# Antibody variants against a helix-turn-helix regulator

The target was a helix-turn-helix transcriptional regulator from Campylobacterales, or possibly one domain of it: MNLSLIVGCKNHMKNLTPDELYKIIGQNVAKYRKEKGLSQLDLSLAMGYKSVSVVSGAEIYYNGKHFNLEHLLKISQILNIEISEFLKP

The starting antibody Fv was: VH: EVQLVQSGAEVKKPGESLKISCKGSGYTFTDYSIGWVRQMPGKGLEWMGMIDLEDSKTYYSEKFKVQVTISADKSISTAYLQWSSLKASDTAMYYCAREAETYGYALGYWGQGTLVTVSS VL: DIVMTQTPLSLSVTPGQPASISCRSSQSHLGPYARPILHWYLQKPGQSPQLLIYEESFRASGVPDRFSGSGSGTDFTLKISRVEAEDVGVYYCMQLVESIYTFGQGTKVEIK

This is the structural model for those sequences.
């Protein structure tokens, strides 16, 4: 039996609140977006929006604004980044 | 074309009330926040606060929280900055500004400014 | 209170020479996952401020590529690779953390 596969499974989110998770997701989206050289508008247009409002608010958790799962799937496809990367602290 | 047009210059005495305006045009007014920025003579920029026109919630810098009231009339696409009792130290240029579509929460569109002079 | 400190407060630059302006946040005791965003504005003489650089390093529409921004955390820099006469004015950094906006005190740039 290969114990390394079993022992390596940790819940890295064990102590996170939902608010903290949304902030982490926003930070990670901004990080990867900037690494690809995209402005918030570039990403918003690629997602099918006409303005930055969804992306800008969600990246900084402005007044509780955050990305939902549909947003993250689109962003994952646009940036070619696994969804799991957006969840990493 | 996005435009923010502010009311004209004001000369007031200490203790008087004042309400200055900022009219937005060329966009859907309720889609964006309007912020207010003070510039005292010969000094730098100070963020005073903002109104989120989607839900009408206001946010203030601690410095200005009890000094001014920010409000809006959505029916005429106009935001306001208001004093109940002016002081000589309120003499300044006041700008309204709106976030740019390109860079949410960056202040990309600015009014022309309203000069308020408070002197006895 | 967050204070944004700009250095220098005044620059006198020979045309064609580079310029560098620093902006530093006084504190970082925001939540462990709060992300500050920093913008740069230029106020030319007699004009309203205009957005120059957003989100630390992206140029606003129409801004020449001689302007560049960098930095993260508490330390940020605006560079002008070759200063031109039209670059005269006061440069401000502004930090946004969650819903708190804070301007630096400004850096006046003049031509020698």
């Amino acid at each position: 039996m290969n114990l390394s596969l079993i022992v390596g499974c940790k819940n890295h989110m064990k102590n996170l609140t939902p608010d903290e998770l949304y902030k982490i997701i926003g930070q990670n989206v901004a990080k990867y977006r900037k690494e690809k050289g995209l402005s918030q508008l570039d990403l918003s247009l690629a997602m099918g929006y006409k303005s930055v409002s969804v992306v800008s608010g969600a990246e900084i958790y402005y007044n509780g604004k955050h990305f939902n799962l549909e947003h993250l799937l689109k962003i994952s496809q646009i940036l070619n980044i696994e969804i799991s990367e957006f969840l990493k602290p | 074309e996005v435009q923010l047009v502010q009311s004209g210059a004001e000369v007031k005495k200490p203790g008087e009330s004042l309400k200055i305006s900022c009219k937005g045009s060329g966009y859907t007014f309720t889609d964006y926040s309007i912020g207010w920025v003070r510039q005292m003579p010969g000094k730098g920029l100070e963020w005073m606060g903002m109104i989120d026109l989607e839900d009408s919630k206001t946010y203030y810098s601690e410095k200005f929280k009890v000094q001014v009231t920010i409000s809006a009339d959505k029916s005429i696409s106009t935001a306001y900055l208001q004093w109940s009792s002016l002081k000589a130290s309120d003499t300044a240029m006041y700008y309204c500004a709106r976030e740019a579509e390109t860079y949410g929460y960056a202040l990309g569109y600015w009014g022309q400014g309203t000069l308020v002079t408070v002197s006895s | 209170d967050i204070v944004m400190t700009q250095t220098p407060l005044s620059l006198s630059v020979t045309p064609g020479q580079p310029a560098s302006i620093s902006c530093r946040s006084s504190q970082s005791h925001l939540g462990p996952y709060a992300r500050p965003i920093l913008h740069w504005y230029l106020q030319k003489p007699g004009q309203s401020p205009q957005l120059l650089i957003y989100e630390e390093s992206f140029r606003a529409s129409g801004v020449p590529d001689r302007f560049s921004g960098s930095g993260s955390g508490t330390d940020f820099t605006l560079k002008i690779s070759r200063v031109e006469a039209e670059d005269v004015g006061v440069y401000y950094c502004m930090q946004l953390v969650e819903s708190i906006y804070t301007f630096g005190q400004g850096t006046k740039v003049e031509i020698k």

The site was largely helical. Target K23, R33 and K34 offered positive charges, while I24, L41, V52 and I60 offered nonpolar surface. One target loop ran through G37, L38 and S39 toward Q40, and another carried Y62, N63 and K65.

All structures and binding effects here were predicted computationally, and none is an experimental result. Numbering is sequential along each chain. Each variant was built on and compared with the template, meaning the best design up to that point.

## 1. Light-chain Y33W

Light-chain Y33W, in CDR-L1, left predicted binding about the same. Like tyrosine, tryptophan lay against target L16, E20, K23 and I24 and made a backbone hydrogen bond to Q27. The larger ring also reached target P89, without evident benefit, and the template kept tyrosine.

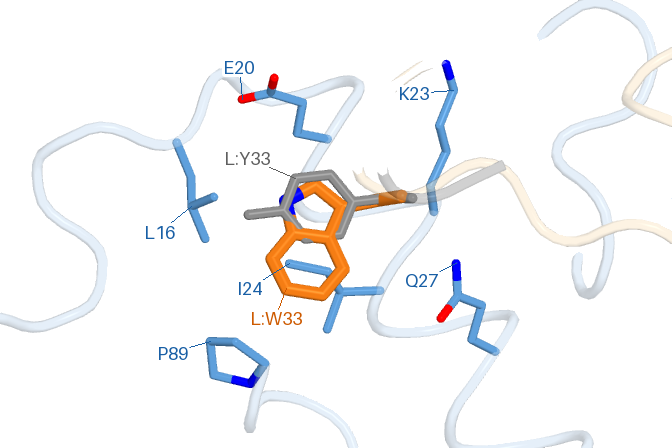
Light-chain Y33W, with the old side chain in gray, the new in orange, and target L16, E20, K23, I24, Q27 and P89 in blue. The close-ups each come from a single predicted structure, whose polar contacts are dashed; the description keeps to bonds found in a majority of the models.

## 2. Heavy-chain Y103S

The CDR-H3 replacement Y103S was predicted to strengthen binding. Both side chains only grazed target Q40 and V52, but neighboring heavy-chain T102 gained a backbone-to-backbone hydrogen bond with Q40. The small serine may have let the loop settle against the target. Although light-chain Y33 lost contact with target K23, this variant became the template.

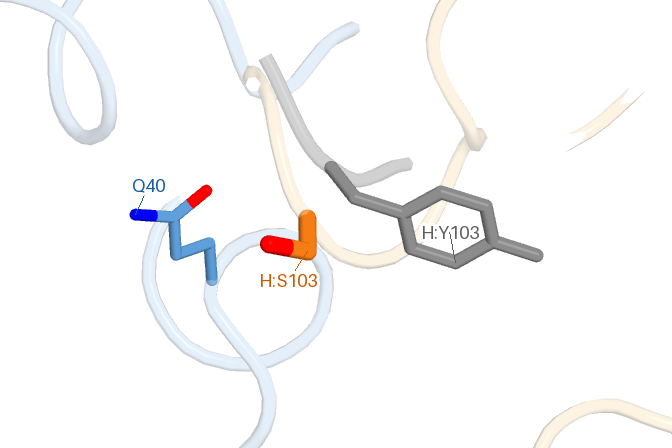
Heavy-chain Y103S beside target Q40.

## 3. Light-chain Y54G + F58T

Combining framework Y54G with CDR-L2 F58T gave a predicted loss and was not retained. Light-chain F58 had rested against target K34, and Y54 had brushed target S39. Neither smaller residue held a steady contact. Losing aromatic surface probably outweighed a new salt bridge from light-chain E55 to target K34, though the two replacements were not tested separately.

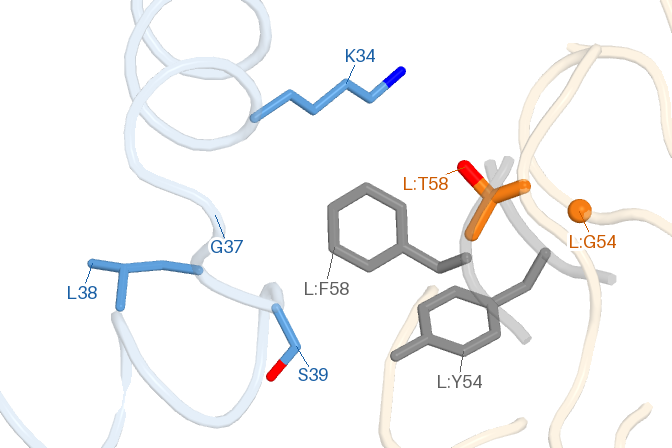
Light-chain Y54G + F58T with target K34, G37, L38 and S39.

## 4. Heavy-chain S103L

A large predicted loss followed heavy-chain S103L, so serine stayed. It had made only glancing contact with target Q40 and V52, yet with leucine the complex could not be modelled reliably. A branched, nonpolar side chain may have suited the loop poorly. Size alone was no explanation, since the larger tyrosine had been accommodated.

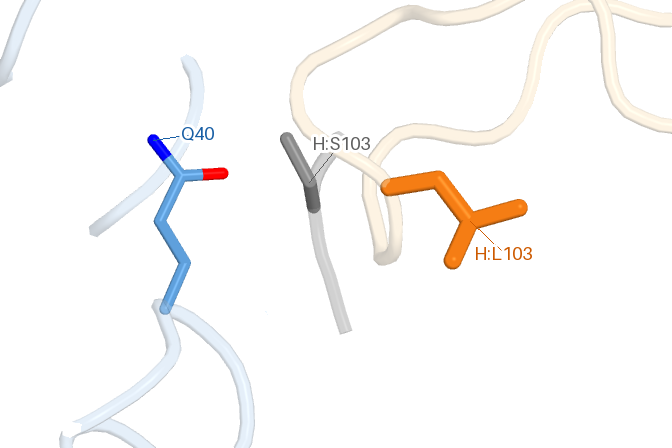
Heavy-chain S103L near target Q40.

## 5. Heavy-chain E54D

Predicted binding was essentially unchanged by E54D in CDR-H2, and the template stood. Aspartate preserved the charge but, one methylene shorter, lost the hydrogen bond to target S53. That bond apparently contributed little.

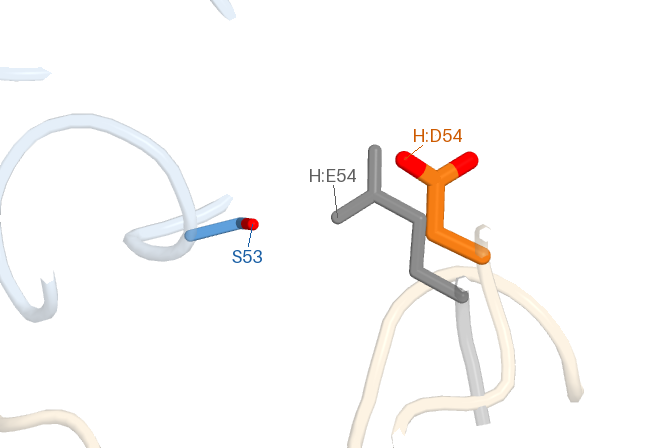
Heavy-chain E54D with target S53.

## 6. Heavy-chain K57L + S103E

Together, K57L in CDR-H2 and S103E in CDR-H3 were predicted to weaken binding greatly and were discarded. In the template, heavy-chain K57 had no stable target contact, and S103 lay at the fringe of target Q40 and V52. The variant gave no dependable structure. Its result echoed the sensitivity of position 103 in variant 4, but K57L could also have contributed.

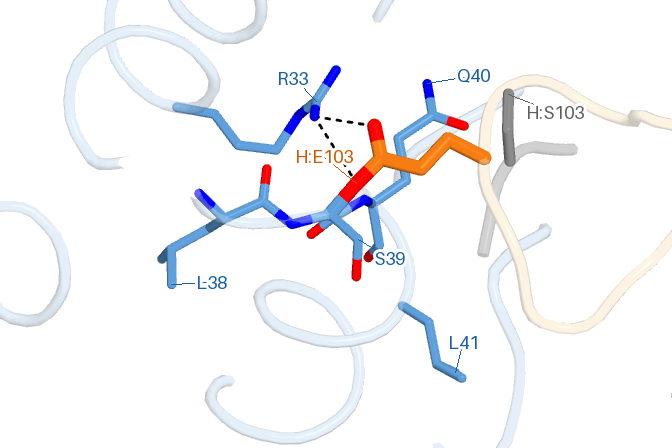
Heavy-chain S103E with target R33, L38, S39, Q40 and L41.

## 7. Heavy-chain E54W + light-chain E55N

Heavy-chain E54W + light-chain E55N produced a large predicted loss and was rejected. Heavy-chain E54 had hydrogen-bonded to target S53. Light-chain E55, in CDR-L2, had formed a salt bridge with target R33 despite lying near the like-charged target E59. Either the bulky tryptophan or the missing charge could have been responsible, and the modelled complex was too uncertain to distinguish them.

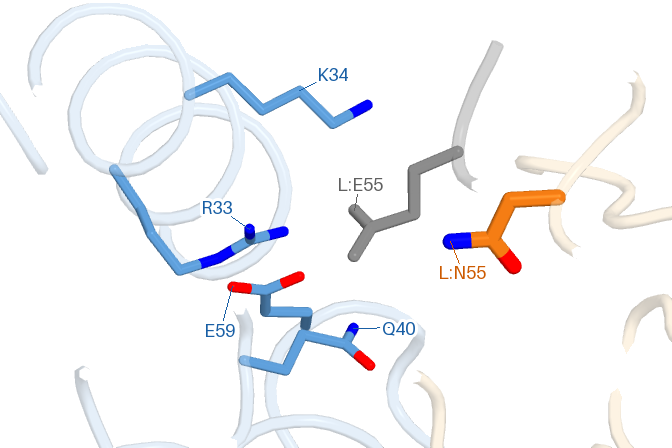
Light-chain E55N with target R33, K34, Q40 and E59.

## 8. Light-chain E56Y

The CDR-L2 replacement E56Y had little net effect on predicted binding and was not adopted. Its salt bridge to target K34 disappeared, as did that between light-chain E55 and target R33. New contacts may have compensated: heavy-chain D31 met target K50 and S51, and heavy-chain Y32 met target V52.

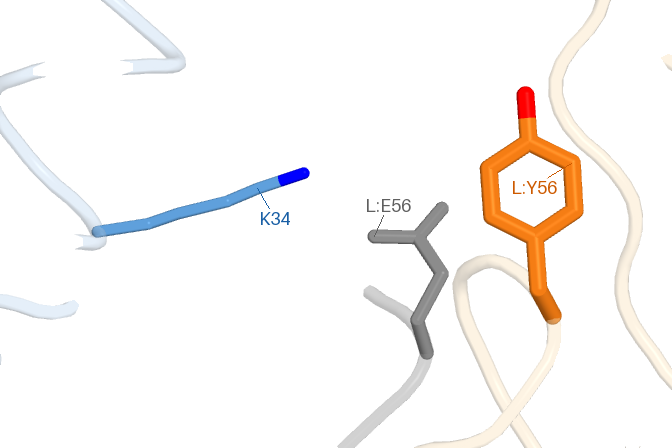
Light-chain E56Y beside target K34.

## 9. Heavy-chain A100M + G104L

The CDR-H3 pair A100M + G104L was predicted to weaken binding, leaving the template as it was. Methionine lost alanine's faint contact with target V52. Leucine packed against target V52 and S56 but lacked glycine's backbone hydrogen bond to Q40, and heavy-chain D52 lost its salt bridge to target K65. Glycine permits backbone angles that other residues resist, which may have mattered here, although neither replacement was isolated.

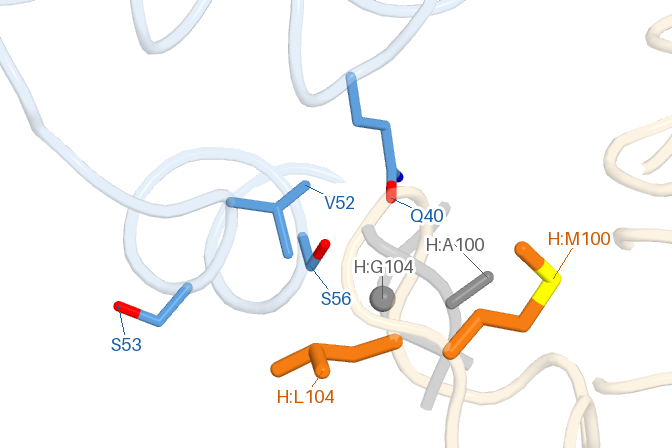
Heavy-chain A100M + G104L with target Q40, V52, S53 and S56.

## 10. Heavy-chain G104K + light-chain F58I

With heavy-chain G104K + light-chain F58I, the predicted loss was large, and neither was kept. The glycine had bonded to target Q40 and the phenylalanine had covered target K34, whereas the variant could not be placed with confidence. Both positions had figured in earlier losing pairs, suggesting that at least one needed its original residue.

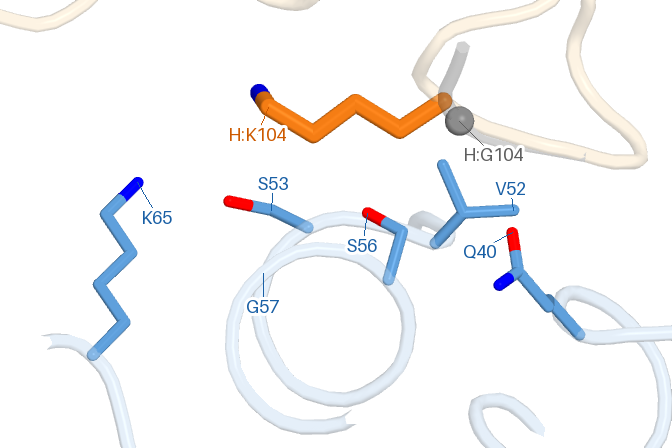
Heavy-chain G104K with target Q40, V52, S53, S56, G57 and K65.

## 11. Heavy-chain T102Q + light-chain R35M

Heavy-chain T102Q + light-chain R35M was predicted to strengthen binding greatly and became the template. In CDR-H3, glutamine gave up threonine's packing against target S39 but extended the backbone-to-backbone hydrogen bonding from Q40 alone to Q40 and L41. In CDR-L1, methionine kept arginine's contact with target Q27 and added A30 and E59. It also removed a positive charge that had lain near target K34 in the starting design.

CDR-H2 contacts shifted too: heavy-chain D52 and Y59 gained hydrogen bonds to target Y62, and heavy-chain E54 took over from D52 in the salt bridge to target K65. Better backbone pairing and broader uncharged packing were both plausible causes, but the credit could not be divided.

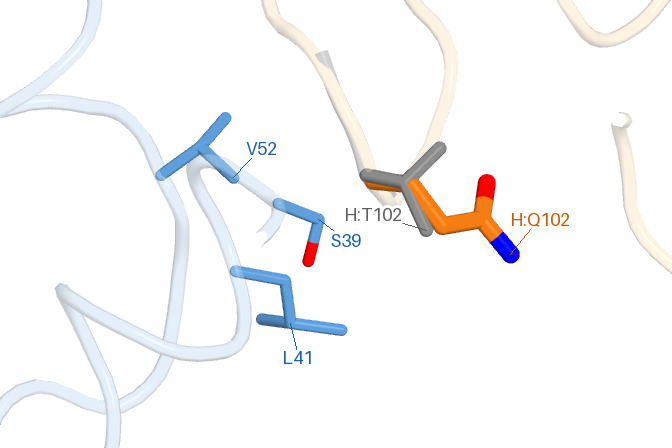
Heavy-chain T102Q with target S39, L41 and V52.

## 12. Light-chain S99M

In CDR-L3, S99M brought a predicted gain and was carried forward. Serine had scarcely reached target Y62, whereas methionine packed against it. A long, flexible, sulfur-containing side chain suits an aromatic ring, which probably explained the improvement.

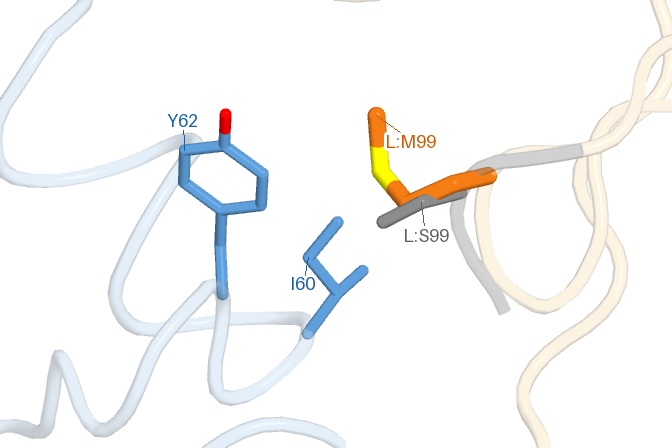
Light-chain S99M with target I60 and Y62.

## 13. Light-chain A34T

No appreciable change in predicted binding accompanied A34T in CDR-L1, so alanine remained. Both residues merely skimmed target Q27, and the added hydroxyl and methyl groups found no new target partner.

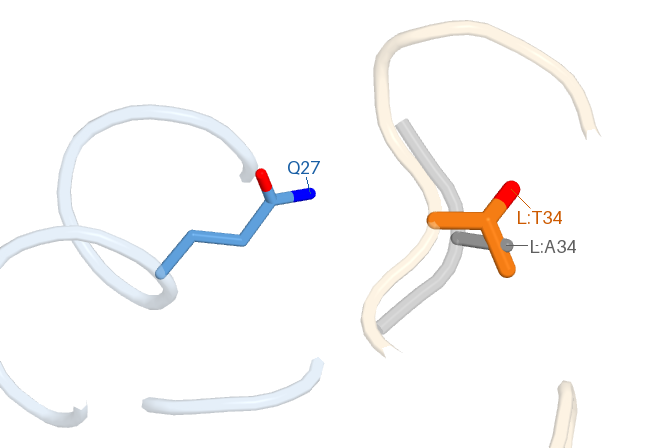
Light-chain A34T near target Q27.

## 14. Heavy-chain T58I

The CDR-H2 replacement T58I was predicted to be roughly neutral and was not kept. Neither side chain engaged the target steadily. Elsewhere, heavy-chain Y105 gained a hydrogen bond to the backbone of target G57 while heavy-chain K57 lost one to target N63, perhaps an even exchange.

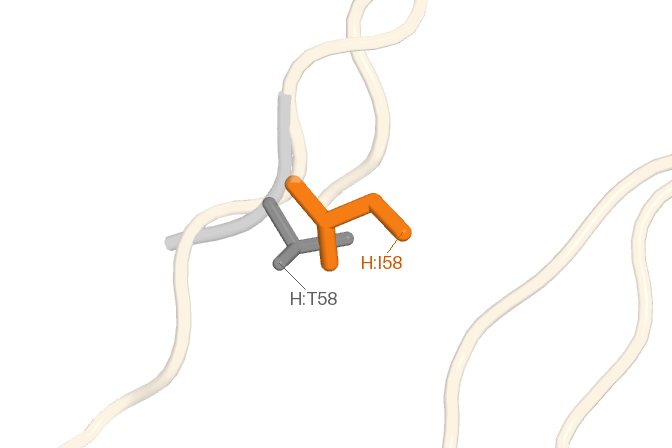
Heavy-chain T58I, with no target residue close enough to draw.

## 15. Light-chain A34S

Light-chain A34S left predicted binding much as it was, and the template again kept alanine. Serine, like alanine and threonine, made only marginal contact with target Q27. The position seemed indifferent among these small residues.

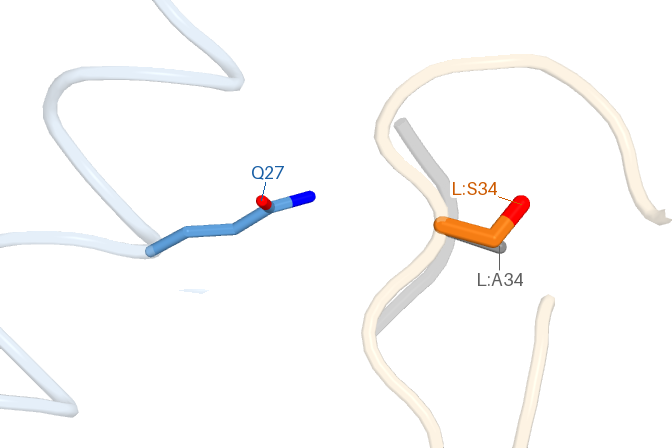
Light-chain A34S near target Q27.

## 16. Heavy-chain D52W + light-chain Y33D

A predicted loss resulted from heavy-chain D52W + light-chain Y33D, and the pair was dropped. Tryptophan still lay against target Y62 but lost aspartate's hydrogen bond to it, although heavy-chain D55 supplied another. Light-chain D33 kept contact with target K23, lost I24 and the backbone bond to Q27, and placed a negative charge near E20. Reduced packing and repulsion were likely costs, though D52W may have shared the blame.

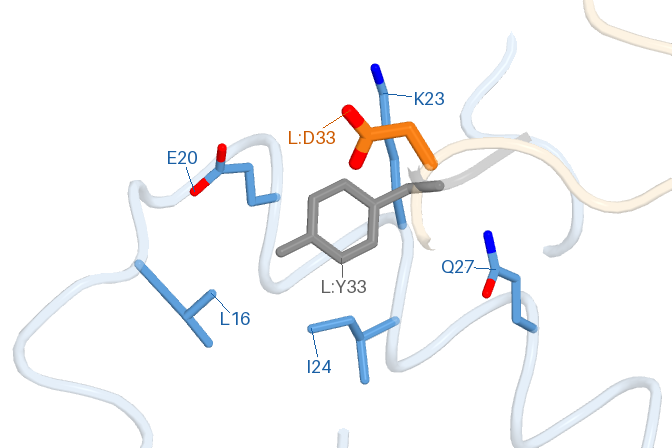
Light-chain Y33D with target L16, E20, K23, I24 and Q27.

## The final design and what the target favored

The best design was variant 12, carrying heavy-chain Y103S + T102Q and light-chain R35M + S99M. Its interface was modelled with confidence, and its predicted gain over the start was large.

Its sequence was: VH: EVQLVQSGAEVKKPGESLKISCKGSGYTFTDYSIGWVRQMPGKGLEWMGMIDLEDSKTYYSEKFKVQVTISADKSISTAYLQWSSLKASDTAMYYCAREAEQSGYALGYWGQGTLVTVSS VL: DIVMTQTPLSLSVTPGQPASISCRSSQSHLGPYAMPILHWYLQKPGQSPQLLIYEESFRASGVPDRFSGSGSGTDFTLKISRVEAEDVGVYYCMQLVEMIYTFGQGTKVEIK

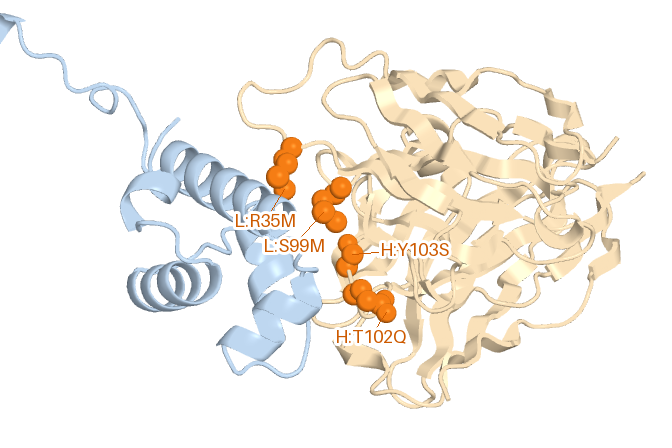
The final complex, with the target in pale blue, the antibody in pale orange, and side chains that differ from the start as orange spheres.

The predictions favored a CDR-H3 whose backbone could hydrogen-bond to target Q40 and L41, with heavy-chain Q102, a small serine at 103 and glycine at 104, followed by Y105 against target S56 and I60. Around target Y62, they favored nonpolar packing from light-chain M99 alongside hydrogen bonds from heavy-chain D52 and Y59.

On the light chain, the preferred pattern was an aromatic residue at 33, uncharged methionine at 35, aromatic Y54 and F58 along target K34 to S39, and acidic E55 facing target R33 and K34. Several of these preferences rested only on paired replacements. The predictions argued against leucine at heavy-chain 103 and, less directly, against glutamate there, large residues at heavy-chain 104, stripping the light-chain aromatic rings, or placing an acid beside target E20.